The binder covers a largely helical surface of an RNA polymerase sigma factor 70 region 4 type 2 domain-containing protein from Prevotellaceae, where nonpolar side chains lie among arginines and lysines.

Target sequence: MSKEETIEHLFRMHYGAMFRLAVAILHDSDEAKDAVSEVFARLFRDNTHLPKKGTSGYLLVSVRNQCLDIIRQKQMRERVNKLLTTETEPDLSHVQHQTDRYMALLAFADSKLTSQTRTVFRLRFDQRLSYKAIAEQTGISEAAVYKHLAQAIKKMKEQFNPNQK

Starting 89-residue minibinder: MKFTKEQLEALIEIIDEIFDELSDDPTDEEVYDKLKELSIEDREKIFDAAPEYGDIVDYLNATGAEDLNNLFRKLMMKYEQLFFMVILS

Backbone model:
Amino acid sequence: MSKEETIEHLFRMHYGAMFRLAVAILHDSDEAKDAVSEVFARLFRDNTHLPKKGTSGYLLVSVRNQCLDIIRQKQMRERVNKLLTTETEPDLSHVQHQTDRYMALLAFADSKLTSQTRTVFRLRFDQRLSYKAIAEQTGISEAAVYKHLAQAIKKMKEQFNPNQK
Amino acid sequence: MKFTKEQLEALIEIIDEIFDELSDDPTDEEVYDKLKELSIEDREKIFDAAPEYGDIVDYLNATGAEDLNNLFRKLMMKYEQLFFMVILS
């Protein structure tokens, strides 16, 4: 597989997860898309080898770090422009909070969802496959895909928002 | 949590109105941008009021509605992105 084909494959396999973390951190879809793209551009430039085991975690940490760089650059520009409107260091605890929650959500999916529900969830949210494509790849009906996604979301909602009553 | 027929109809109308401008297969970015047009309060209200998949299916089956796949697909796509916006906020 060519270098370009390898990067394209990783992009397809991981873009959805990376975007969801980036947009949670940056609150801006264009910046989130750019952050993910920059991670892959660096992998291409640096000829970084990623083993199949651990690649997802590496990419999530990489996009988190790219988001931190973007935030720091914005805050540096604001401090200079405002001539010390504040002297306090920026509070970046929300970035770690967002990352920890997403990692916990993915770990929950891997340990608590049934095998087929987990497979459908990952195909949908990591790879952004359409419901039809998931049905074709897994050999189940589109209605069954919807049911698996609803079950996954229900369980995650219960686990991560128990006080939503 | 169970919803009345009227609550489900109102929720479906709100969701359809919000996402009327989206294509049949929008990207995550398009859905996120549309949801971001809502206030944080409205996003949380819709998320808290959103019925479980089973409640929507039970309601649609009970009413005898036909050709529900497009409506349900659109509802699920929008709910998926709203879920992540709220849970990760």

All structures and outcomes here are computed, and no affinity has been measured. Each round makes substitutions in the current lead, initially the starting design, and is judged against it.

Round 1 introduces D25->T and Y53->R, and predicted affinity is lower. Both are loop residues: D25 has no steady target contact, while Y53 rests on target A150. Arginine may suit that small nonpolar patch poorly, but the variant cannot be placed confidently. The starting design remains the lead.

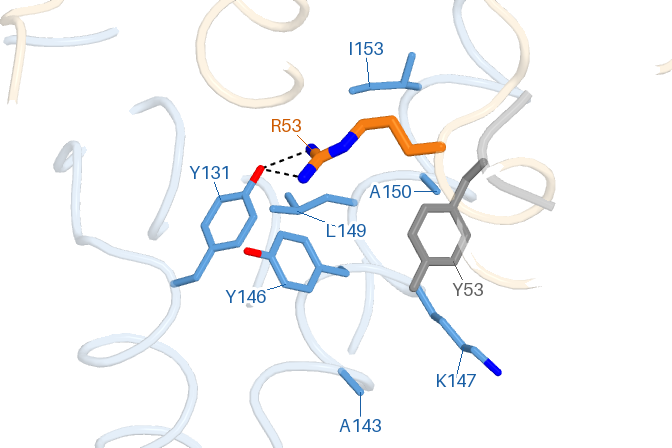
Y53->R near target Y146, K147 and A150, with the old side chain gray, the new one orange and target residues blue. Here and below, any dashes link polar atoms that lie close in one sampled model; the text counts only contacts that most of the models share.

Round 2 pairs E52->L with F83->D and is predicted to be strongly deleterious. Loop residue E52 lies against target K154, near the like-charged E158. F83, in helix 5, nestles among target L105, I153, M156 and K157. No reliable pose emerges, plausibly because aspartate puts charge into a mostly hydrophobic pocket.

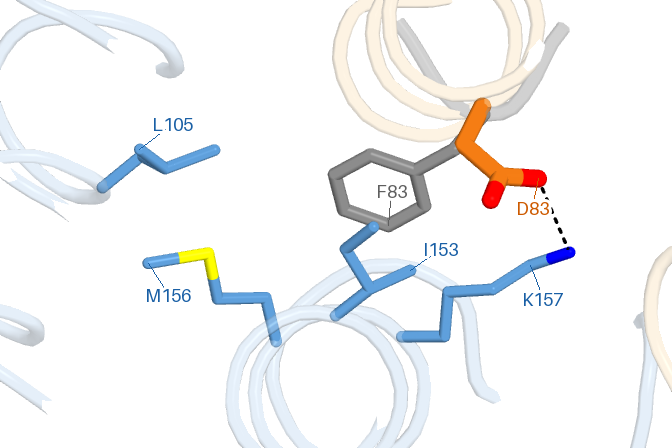
F83->D with target L105, I153, M156 and K157.

In round 3, E80->D and F83->R give much lower predicted affinity and an uncertain pose. E80, also in helix 5, forms a salt bridge with target R124, hydrogen-bonds to Y131 and packs against F125. Aspartate keeps the charge but may fall short of these partners, while arginine replaces the pocket's nonpolar ring.

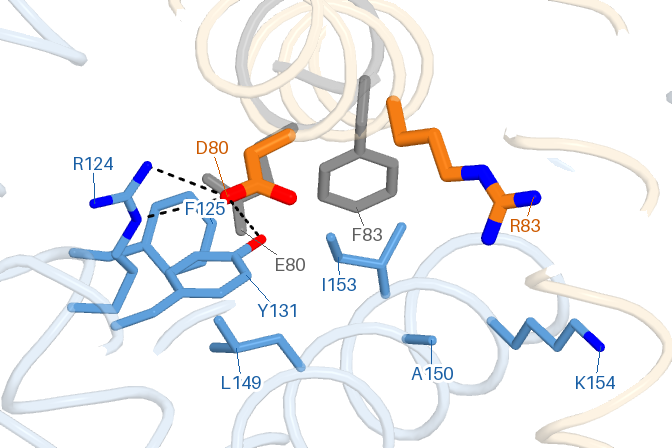
E80->D and F83->R with target R124, F125, Y131 and I153.

Round 4 combines Y32->Q, M77->V and E80->V, which are predicted to destabilize the complex greatly. Y32 in helix 2 covers target V23 and S29, and M77 in helix 5 meets target Y131 through packing and a backbone hydrogen bond. Docking becomes unreliable, perhaps because valine cannot replace E80's polar bonds and is a poor helix former.

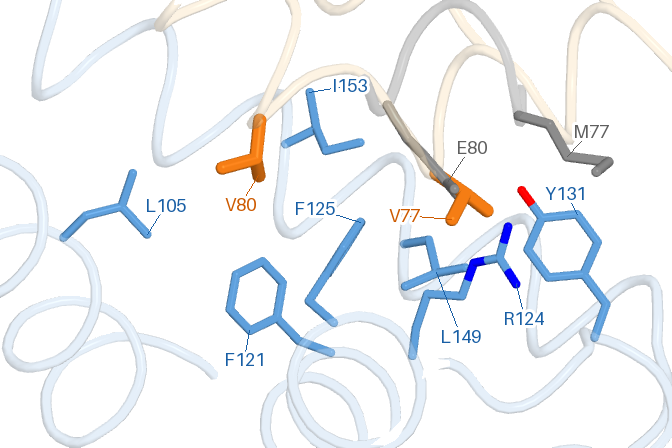
E80->V and M77->V, laid onto the earlier pose, with target R124, F125 and Y131.

With F83->Y and F84->L in round 5, predicted affinity falls sharply. F84 in helix 5 contacts target R20, L105, F121 and F125. Although both changes look conservative, no dependable pose is found, suggesting that this patch resists an added hydroxyl, a lost ring, or both.

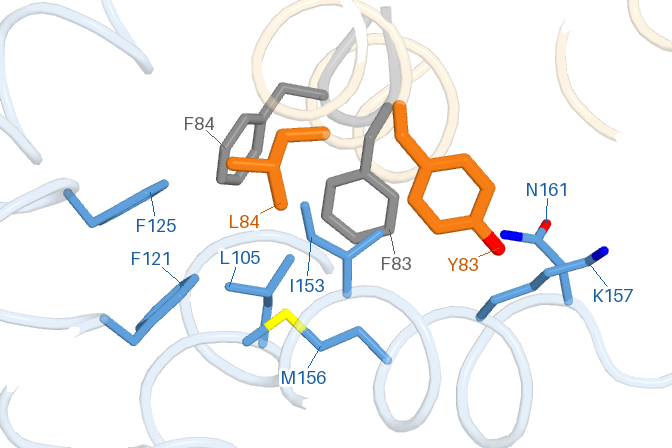
F83->Y and F84->L with target L105, F121, F125 and I153.

Round 6 tests F47->S, E80->Q and F84->M, a set predicted to be highly deleterious. F47 in helix 3 packs against target K157 and makes a backbone hydrogen bond with it. Two rings disappear, and glutamine keeps E80's length without its charge. Any of these losses could explain the unresolved pose.

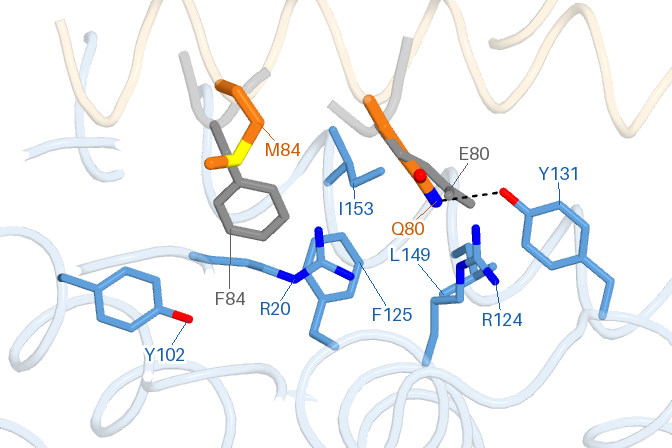
E80->Q and F84->M with target R20, R124, F125 and Y131.

For E52->K and Q81->G in round 7, predicted affinity is far lower. Lysine could relieve repulsion from target E158 but brings positive charge beside K154. Q81 only grazes target R20, so contacts explain little about the variant's uncertain placement; glycine may loosen helix 5.

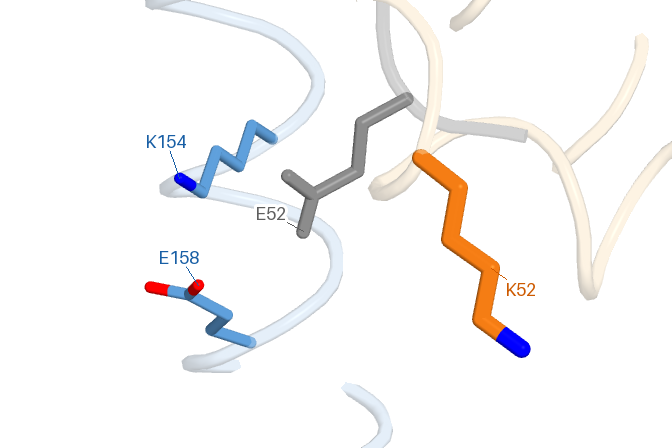
E52->K, laid onto the earlier pose, with target K154 and E158.

Round 8 brings D28->V, R73->V and E80->I, and the complex is predicted to be greatly destabilized. D28 in helix 2 pairs with target R20 and touches target F19, while R73 in helix 5 lies along target Y131 and Y146. These nonpolar replacements cannot form the salt bridges of D28 and E80, which may be why no clear pose survives.

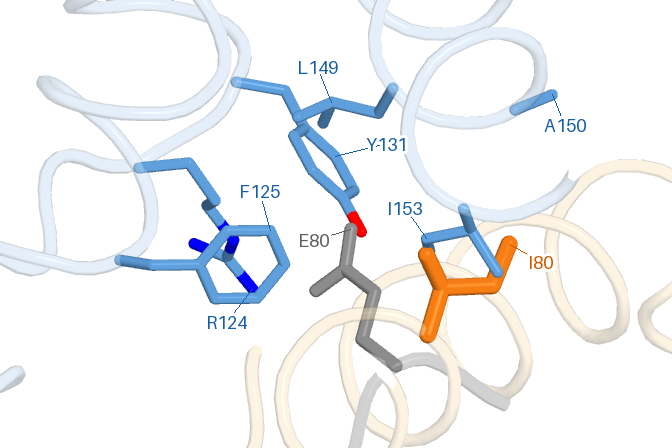
E80->I, laid onto the earlier pose, with target R124, F125 and Y131.

In round 9, E52->L and F83->R are predicted to be severely deleterious, again without a trustworthy pose. As in round 2, the pocket around target L105 and I153 seems ill-suited to either charge, although the shared E52->L could also contribute.

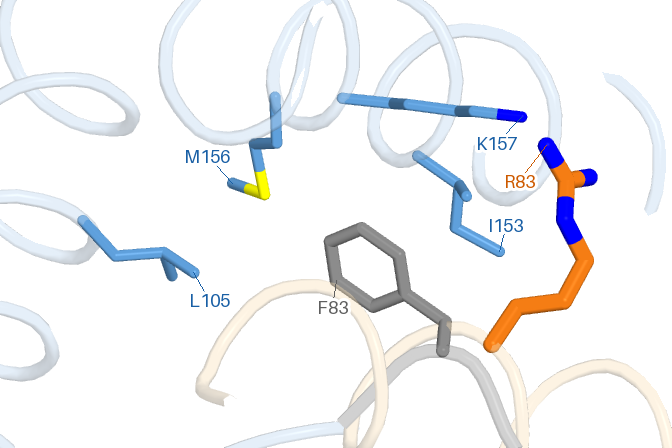
F83->R with target L105, I153, M156 and K157.

Round 10 makes K5->E and P51->E, and predicted affinity drops. Neither K5 in helix 1 nor P51 in a loop steadily touches the target, so contacts do not explain the decline or the doubtful pose.

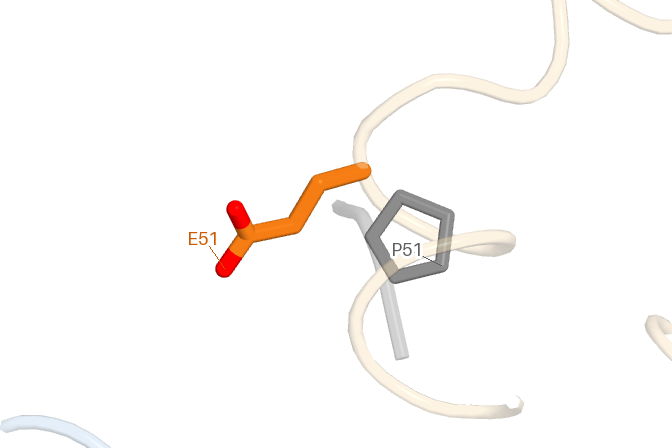
P51->E, with no target residue close enough to be drawn.

D28->W and E80->Y, in round 11, are predicted to destabilize the complex markedly. Bulky rings replace the acids that pair with target R20 and R124. Lost charge pairing or crowding may be responsible, though the pose is too uncertain to tell.

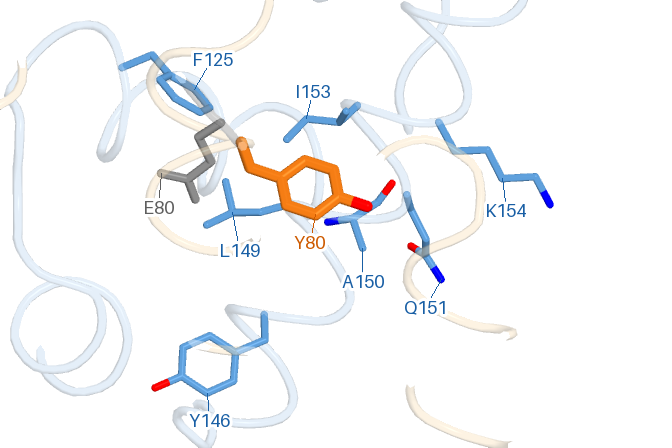
E80->Y, laid onto the earlier pose, with target F125, Y146 and I153.

Round 12 applies E29->M, D48->Y and I87->Q, giving much lower predicted affinity. E29 in helix 2 hydrogen-bonds to target Y15 and touches target F19, whereas D48 in helix 3 has no steady partner. I87 in helix 5 packs on target F160 and N161, with a backbone hydrogen bond to R101. Losing E29's carboxylate or I87's nonpolar surface could account for the unreliable docking.

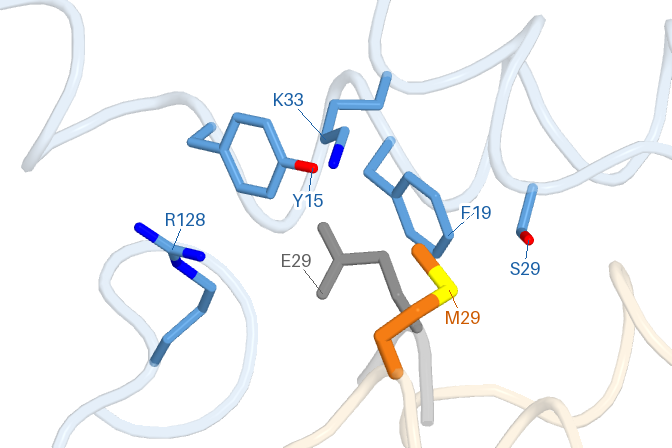
E29->M, laid onto the earlier pose, with target Y15, F19 and S29.

Round 13 introduces D16->N, I46->L and L68->D, and predicted affinity is much higher. Position 16 in helix 1, previously without steady contact, now packs against target K154. Positions 46 (helix 3) and 68 (helix 5) have no steady target contact before or after. The binder shifts: L8 and I12 settle against target K157, and E9 forms a salt bridge with it, while D28 and E29 give up contacts with target F19, R20 and Y15. Recruiting helix 1 probably underlies the gain, but no single substitution can be credited. All three enter the current lead.

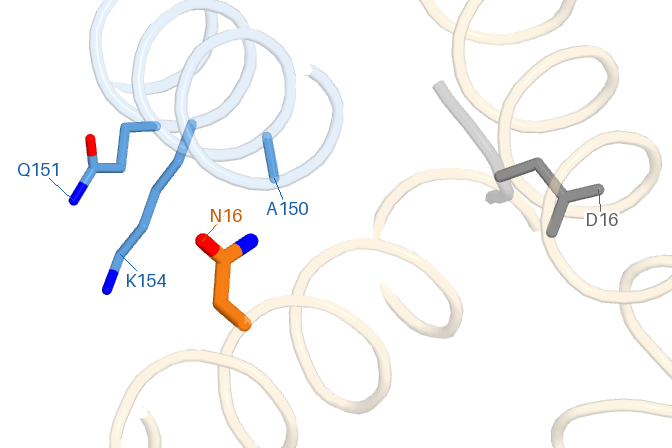
D16->N with target A150, Q151 and K154, the old binder laid onto the new pose.

In round 14, M77->L and S89->E are predicted to be strongly deleterious. L77 preserves the contacts with target Y131. The C-terminal serine only brushes target H94 and Q98, whereas glutamate reaches A24 and hydrogen-bonds to H27. The binder moves again, and D28 gains salt bridges with target R20 and R128, but L8, E9 and I12 leave target K157. The new contacts apparently do not compensate for those of helix 1, and the lead is unchanged.

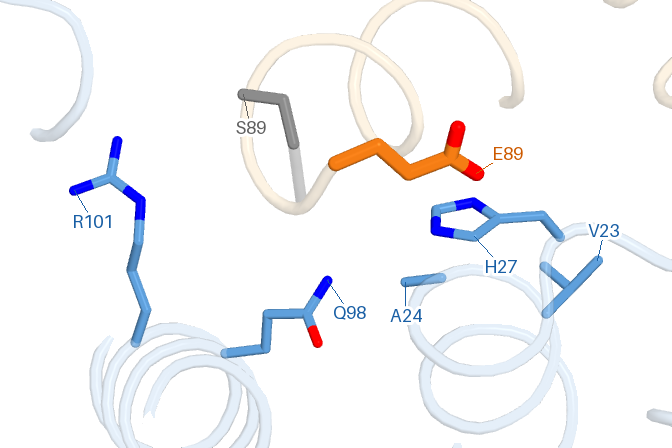
S89->E with target A24, H27 and Q98.

Round 15 pairs T63->P with S89->P and is predicted to stabilize the complex. Loop position 63 makes no steady target contact with either side chain, while P89 gains a backbone hydrogen bond to target Q98. Proline may help by restricting the terminus, the loop, or both. The two substitutions are carried forward.

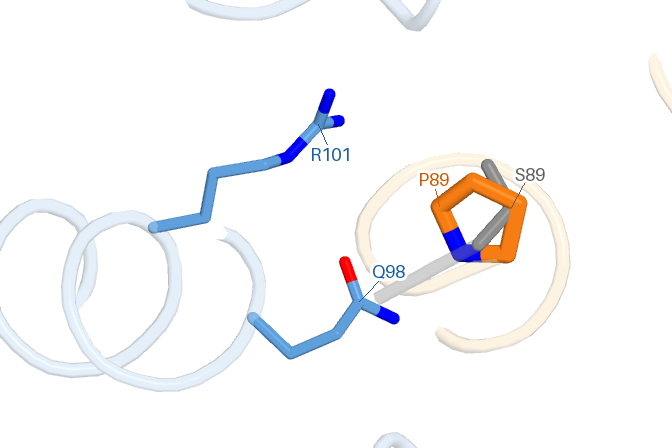
S89->P with target Q98 and R101.

Round 16 combines K5->N, R73->K and L88->I and is predicted to be roughly neutral. K5 scarcely reaches target N163, whereas N5 hydrogen-bonds to K157 and N161. Near the C terminus, I88 keeps leucine's packing on target A24 and Y102 and adds Q98. K73 retains target Y131 but loses Y146 and the salt bridge to E142, and E80 no longer packs against target R124. Gains and losses may cancel, and the current lead stands.

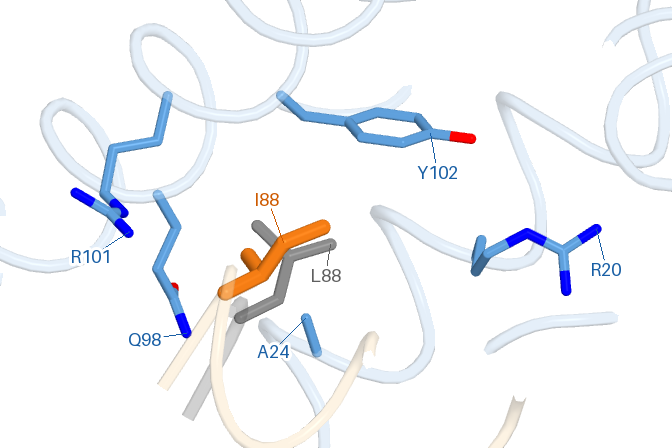
L88->I with target A24, Q98 and Y102.

The best design comes from round 15 and carries D16->N, I46->L, T63->P, L68->D and S89->P. Its interface is confidently modelled, with much higher predicted affinity than the start.

Final sequence: MKFTKEQLEALIEIINEIFDELSDDPTDEEVYDKLKELSIEDREKLFDAAPEYGDIVDYLNAPGAEDDNNLFRKLMMKYEQLFFMVILP

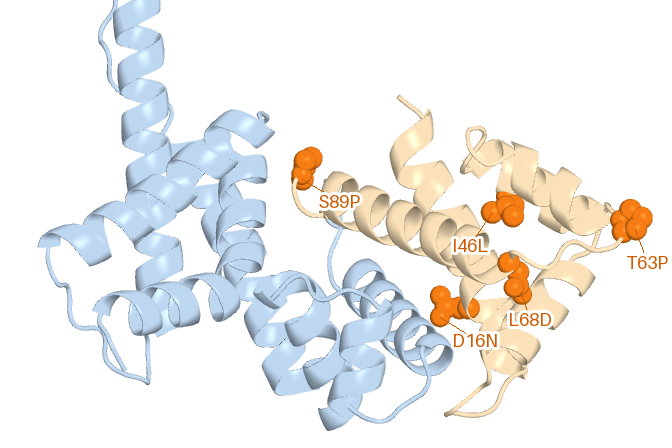
The final complex, target pale blue and binder pale orange, with side chains that differ from the start as orange spheres.

The predictions favor an interface built on helices 5 and 1, although no substitution was tested alone. Helix 5 offers phenylalanine at 83 for target L105, I153 and M156, phenylalanine at 84 for R20 and F125, and glutamate at 80 for R124 and Y131. Large side chains at binder positions 72, 73, 76 and 77 cover target Y131 and Y146, and nonpolar I87 and L88 cover target F160 and Y102, respectively. A terminal proline is favored alongside P63.

Helix 1 supplies nonpolar L8 and I12 and acidic E9 for target K157, N16 for K154, and F19 for Y146, K147 and A150. In the following loop, D24 pairs with target K147. The predictions argue against charge or a hydroxyl at 83, losing the ring at 84, changing the length or charge of E80, and gaining contacts elsewhere at the expense of helix 1.